# Fitting a minibinder to the strands and loops of a TNase-like domain

A protein surface built from strands and loops poses a mixed chemical problem. Its nonpolar side chains favor burial, while its charges and exposed backbone groups give up water readily only when offered another partner. Here a 94-residue minibinder meets such a surface on a TNase-like domain-containing protein from Hyphomicrobiales. Every structure and outcome below comes from computation, not from measurement.

Target sequence: MHRWMIAVACAAAVTCAQPAPAQTIEGTVTRVIDGDTFDFQALRIRLCGIDAPERGDGGHRQAMRALTALIEGRRVRCVPVGAGSVCDGRSKLFNRKRIVAQCYLGTHDIAARMVISGHACDWVKFSGGAYRGGCRK

Starting binder: SLEEILEEIITNYTDEEVRIEVRKLLKEIAEKGGLSEEQYDLMANLIVRMIIELRKELAKGDEDQDDAVKEVVSFIIKLIKSVLNGKSIELLID

The starting design has no reliably predicted position on the target. Each mutant is made from the best design so far and compared with it, and edits always refer to binder residues.

## R49E + E90D

The mutant R49E + E90D underperforms the starting design in silico. It reverses a charge in helix 3 and shortens an acidic side chain in the binder's strand. Neither design docks convincingly, so contacts cannot explain the difference.

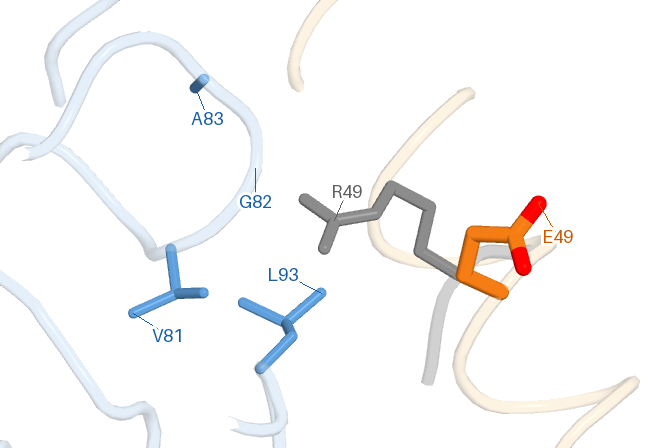
R49E near target V81, G82, A83 and L93, with the old side chain gray, the new one orange and target residues blue. In every panel, a dashed line is a polar contact in that particular model; the discussion ignores those that don't recur across predictions.

## N45E + L46F + E63R

Predicted affinity decreases with N45E + L46F + E63R. Helix 3 gains an acid and an aromatic ring, and a loop charge turns positive. The binding geometry remains uncertain, and no single edit can be blamed.

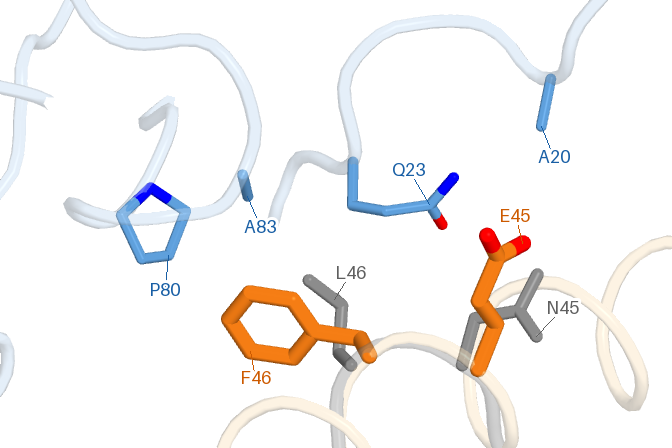
L46F and N45E with target A20, Q23, P80 and A83, the old binder laid onto the new pose.

## L46V + F75D

L46V + F75D is expected to be a weaker binder. Both edits remove nonpolar surface, from helices 3 and 4 respectively. That may leave less to bury, though there is no dependable complex to confirm it.

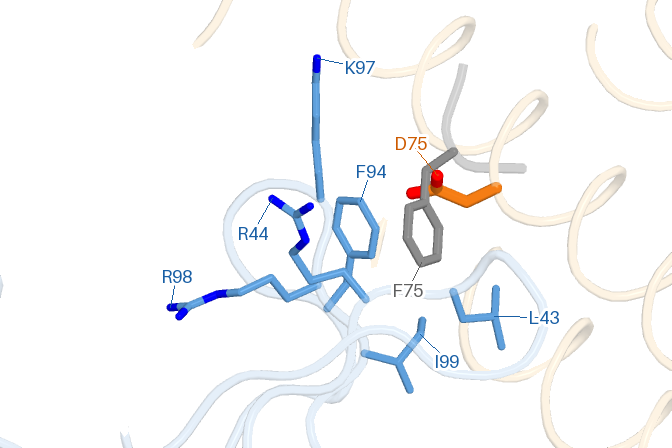
F75D with target L43, R44, F94, K97, R98 and I99.

## L46A + L92Y

Predicted binding is weaker for L46A + L92Y. A leucine side chain in helix 3 shrinks to a methyl group, while one in the strand becomes aromatic. The binder still has no clear placement.

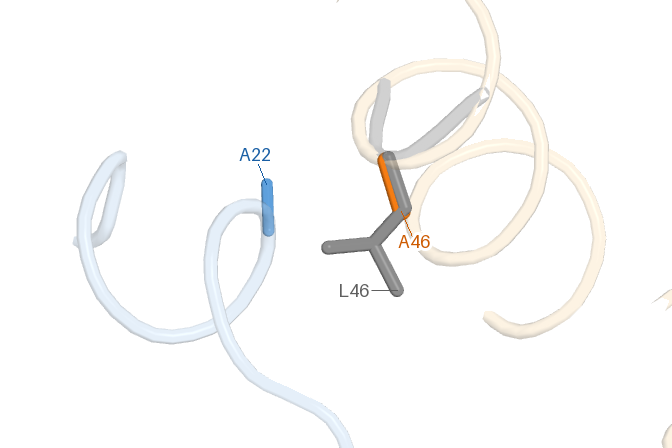
L46A with target A22, the old binder laid onto the new pose.

## L46E + K87P + S88Q

Together, L46E + K87P + S88Q are predicted to diminish binding. They put a charge on helix 3 and alter the loop before the strand, without yielding a trustworthy pose. Aromatic, smaller and acidic replacements of binder L46 have all accompanied losses, which hints that leucine suits this position.

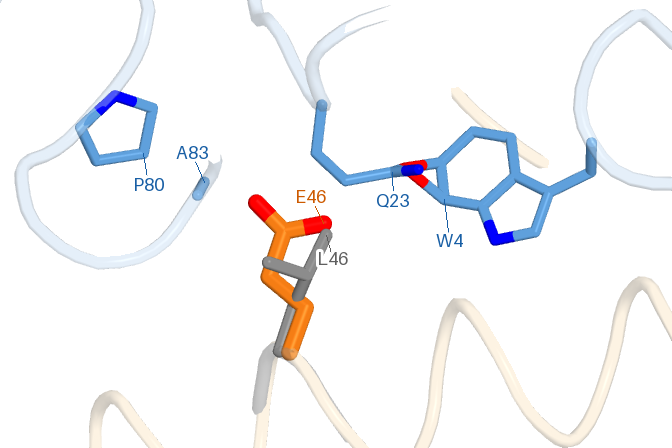
L46E with target W4, Q23, P80 and A83, the old binder laid onto the new pose.

## E53R + S82I + D94N

E53R + S82I + D94N underperforms in silico. It reverses a charge in helix 3, adds nonpolar bulk to helix 4 and neutralizes the last side chain. With docking unresolved, the cause is unclear.

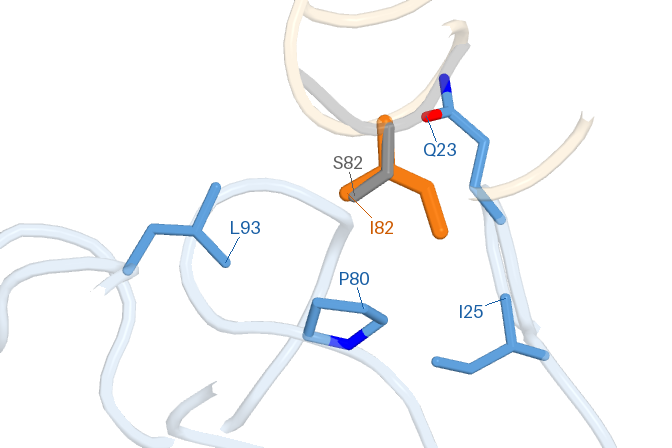
S82I with target Q23, I25, P80 and L93, the old binder laid onto the new pose.

## E63R + I89N

Predicted affinity is essentially unchanged by E63R + I89N. Reversing the loop charge and making a strand residue polar leave the binder without a defined site, and the starting design is retained.

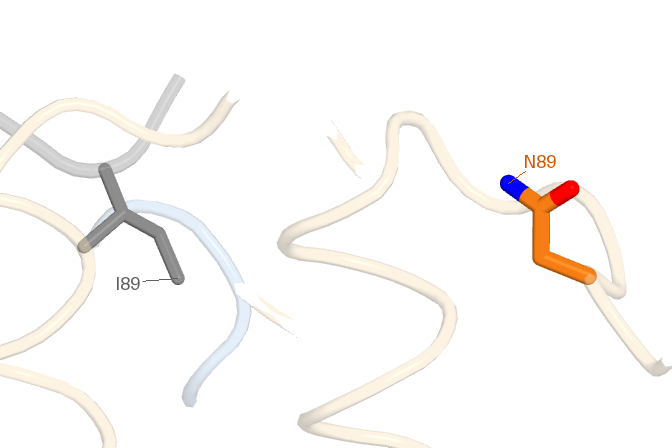
I89N, the old binder laid onto the new pose, with no target residue near enough to draw.

## E71D + V72L

E71D + V72L outperforms the starting design in silico. A credible complex now emerges, with both helix 4 edits facing a target loop. Binder D71 lies against target K97, and binder L72 meets the ring of target F94.

Leucine reaches farther than valine and may cover the ring better, while aspartate keeps a negative charge beside the lysine. Their contributions cannot be separated, and both edits are carried forward.

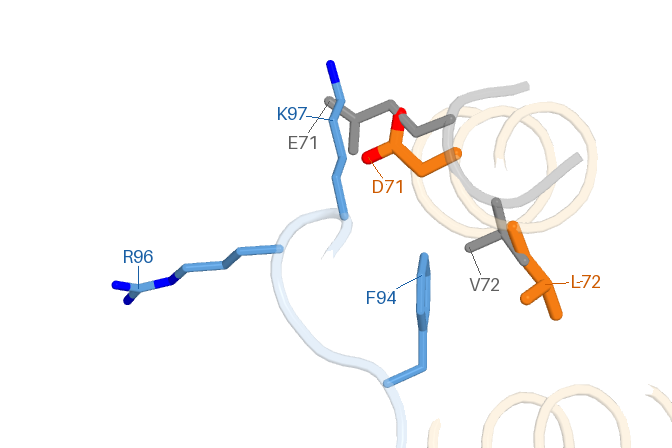
E71D and V72L with target F94, R96 and K97.

## L72H + E90D

Predicted affinity decreases sharply with L72H + E90D, and the pose becomes uncertain. A polar histidine replaces the leucine that touches target F94. In the best design so far, binder E90 forms a salt bridge with target R75 and a backbone hydrogen bond with target E26, whose like charge is close by. Disturbing either region could account for the loss.

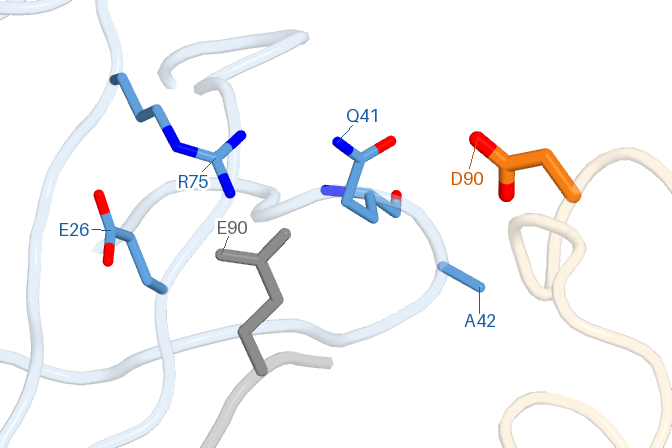
E90D with target E26, Q41, A42 and R75, the mutant laid onto the earlier pose.

## E53Q + F75R

E53Q + F75R is expected to be a much weaker binder, and it cannot be placed reliably. Before the edits, binder E53 in helix 3 rests on target L93 and hydrogen-bonds to its backbone. Binder F75 in helix 4 sits among target L43, F94, K97 and I99. Arginine would bring a positive charge into this largely nonpolar patch beside a lysine, a plausible cost, although E53Q may contribute.

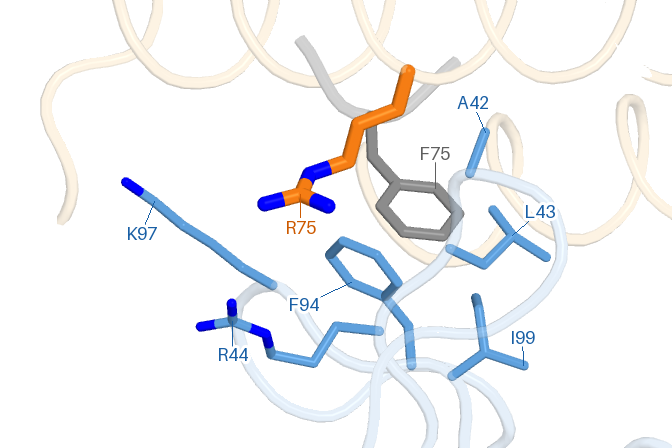
F75R with target A42, L43, R44, F94, K97 and I99.

## E53D + K78Q

With E53D + K78Q, predicted binding is weaker and the docking is no longer secure. Aspartate keeps the charge of binder E53 but may be too short to reach the backbone of target L93. Binder K78 in helix 4 only grazes target A42, so it has less direct contact to lose.

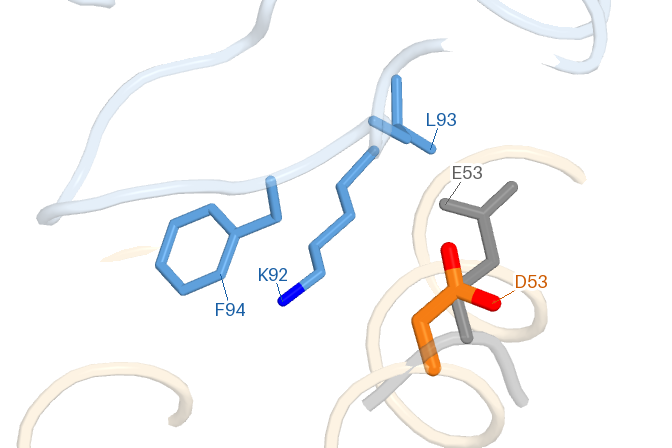
E53D with target K92, L93 and F94.

## S88F + D94Q

S88F + D94Q is predicted to boost binding. In the loop before the binder's strand, S88 scarcely reaches target E26, whereas F88 settles against target L43. At the binder's end, D94 has no lasting partner, but Q94 makes a backbone-to-backbone hydrogen bond with target A22.

Added nonpolar burial and backbone pairing seem to outweigh the loss of packing between binder E53 and target L93. Both edits are kept.

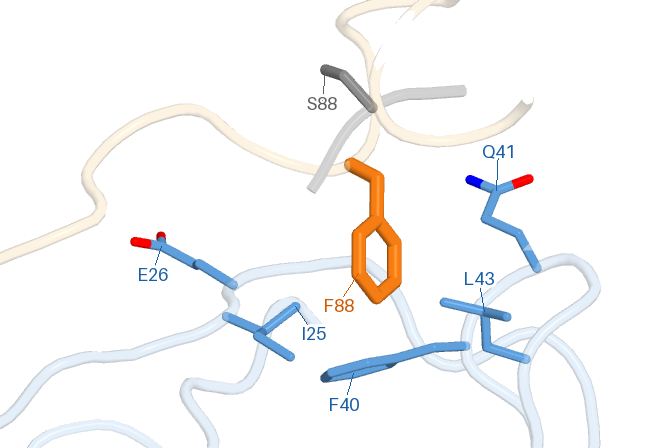
S88F with target I25, E26, F40, Q41 and L43.

## E57R + K78I + I93V

E57R + K78I + I93V greatly underperforms the best design so far in silico and loses its defined pose. Binder E57 in helix 3 lies along target K92 in a salt bridge, an attraction that arginine would turn into repulsion. This seems the likeliest cause, since binder K78 only brushes target A42 and L43, and binder I93 only brushes target P21 and A22.

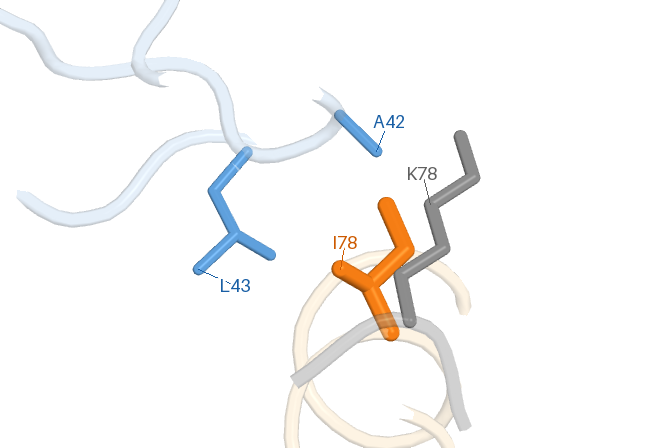
K78I with target A42 and L43, the mutant laid onto the earlier pose.

## E53R + L92M

Predicted binding is far weaker for E53R + L92M, with no dependable complex. The arginine side chain cannot accept the hydrogen bond that binder E53 takes from the backbone of target L93, and it adds positive charge near target K92. Binder L92 pairs with target T24 through backbone atoms that methionine also has, so that contact offers little explanation.

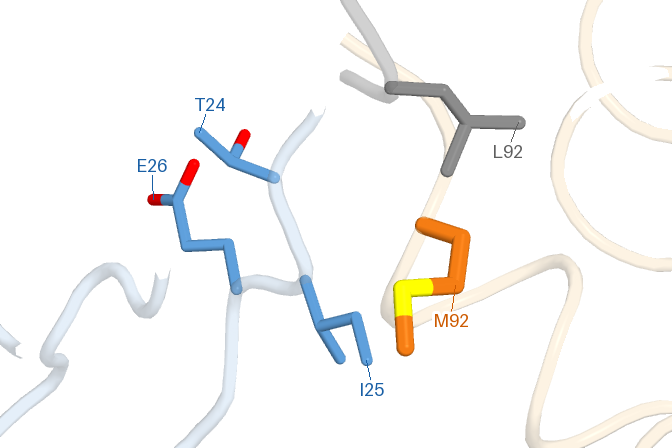
L92M with target T24, I25 and E26, the mutant laid onto the earlier pose.

## E57Q + K87Y

E57Q + K87Y is predicted to diminish binding. Binder Q57 still touches target K92, but the salt bridge is gone, as is the hydrogen bond between binder E53 and target L93. In the binder's loop, Y87 reaches target Q41, where K87 has no stable contact. The new packing apparently fails to repay the lost polar interactions.

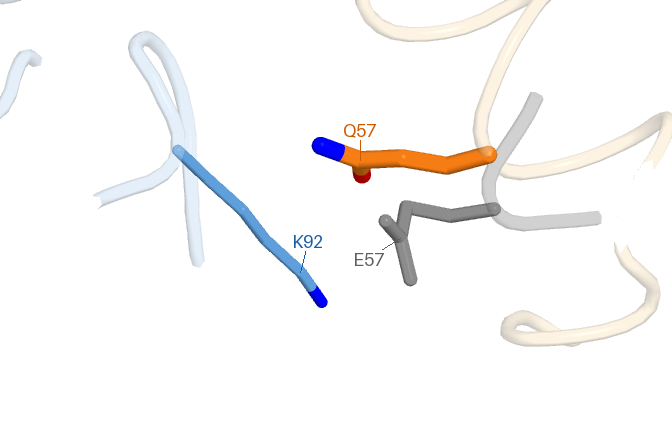
E57Q with target K92.

## E53S + F75V

Predicted affinity decreases steeply with E53S + F75V, and the binder's placement becomes doubtful. Serine probably cannot span the distance to the backbone of target L93. Valine likewise offers much less surface than phenylalanine to target L43, F94, K97 and I99.

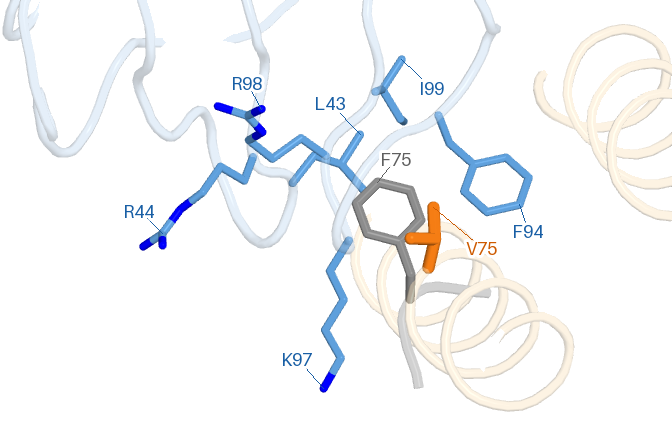
F75V with target L43, R44, F94, K97, R98 and I99.

## D71Q + F88R

D71Q + F88R is expected to be a far weaker binder and has no convincing pose. The edits remove the charge with which binder D71 forms a salt bridge to target K97, and the ring with which binder F88 covers target L43. Either loss could matter.

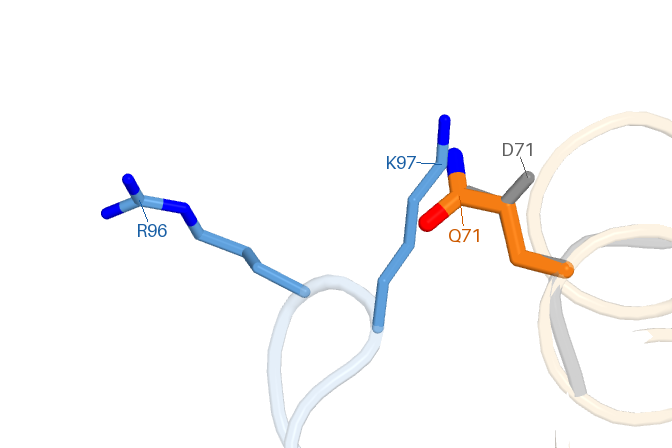
D71Q with target R96 and K97, the mutant laid onto the earlier pose.

## I89V + E90K + L92S

Predicted affinity increases greatly with I89V + E90K + L92S, all in the binder's strand. Where I89 only skims target I25 and E26, V89 nestles against target F40 and L43. E90K gives up the salt bridge to target R75 but removes the like charge beside target E26. It also restores the backbone hydrogen bond to that residue, which the preceding best design lacks. Binder S92 keeps the backbone bond to target T24.

Helix 3 adjusts too. Binder L42 gains a backbone hydrogen bond to target Q23, and binder L46 gains contact with target I25. Binder E53 trades its hydrogen bond to target L93 for packing, while binder M50 loses contact with target F94.

Relief of repulsion and a better fit for valine may let the strands pair more comfortably, but no edit is tested alone. All three are carried forward.

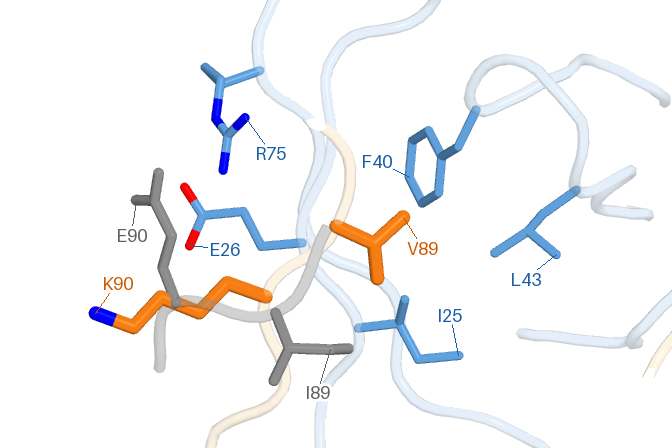
I89V and E90K with target I25, E26, F40, L43 and R75.

## D62E + I93V

D62E + I93V leaves predicted binding about the same. Neither acid at binder loop position 62 holds a lasting contact, and binder V93 rests on target P21 as I93 does. The edits are not kept. The result suggests that I93V contributes little to the loss with E57R + K78I + I93V, although the background differs.

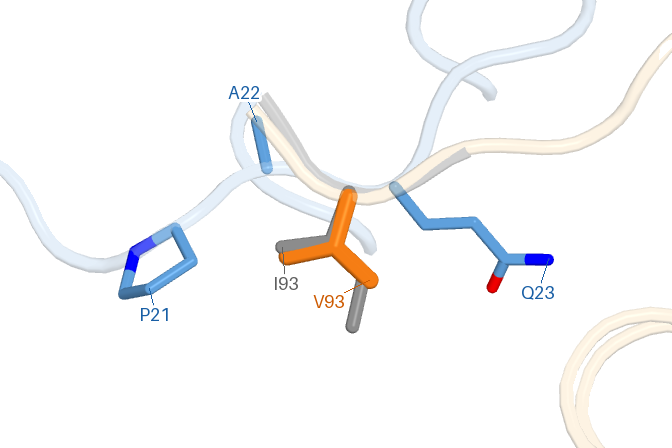
I93V with target P21, A22 and Q23.

## The resulting design

The best design overall carries E71D + V72L + S88F + I89V + E90K + L92S + D94Q. Its interface is modelled with confidence, and its predicted binding is far stronger than that of the starting design.

Final binder: SLEEILEEIITNYTDEEVRIEVRKLLKEIAEKGGLSEEQYDLMANLIVRMIIELRKELAKGDEDQDDAVKDLVSFIIKLIKSVLNGKFVKLSIQ

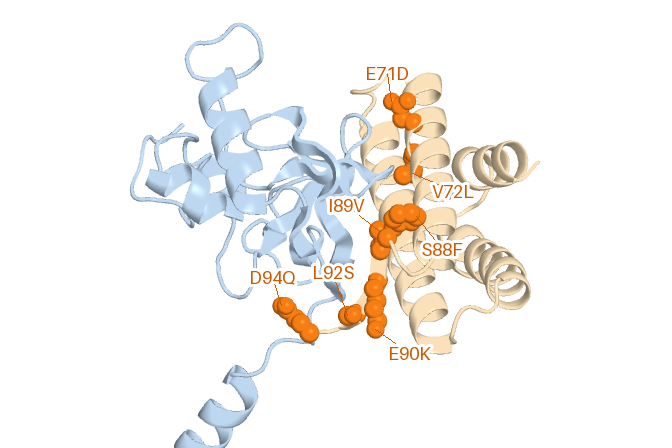
The final complex, with the target pale blue, the binder pale orange and side chains that differ from the start as orange spheres.

## What this target wants from a binder

The predictions favor a strand that pairs with the target's backbone, joining binder positions 90, 92 and 94 to target E26, T24 and A22. The preferred combination has a compact nonpolar residue at binder position 89 against target F40 and L43, lysine instead of an acid at 90, and serine at 92. Binder F88, which ends up against target Q41, flanks this strand.

They also favor broad nonpolar cover from the helices. Binder L46 meets target I25, P80, L93 and I99, and binder M50 shares the last two. Binder L72 covers target F94, while the ring of binder F75 spans target L43, F94 and I99.

Toward the target's lysine-bearing loop, the models prefer acids. Binder E53 lies on target L93, binder E57 and E63 meet target K92, with E63 making the final salt bridge, and binder D71 sits beside target K97.

The edits to avoid, by these predictions, are those that shrink or charge binder F75, replace L46 or E53, make positions 72 or 88 polar, or remove the negative charge at 57 or 71. Because every mutant combines edits, each of these preferences remains an inference.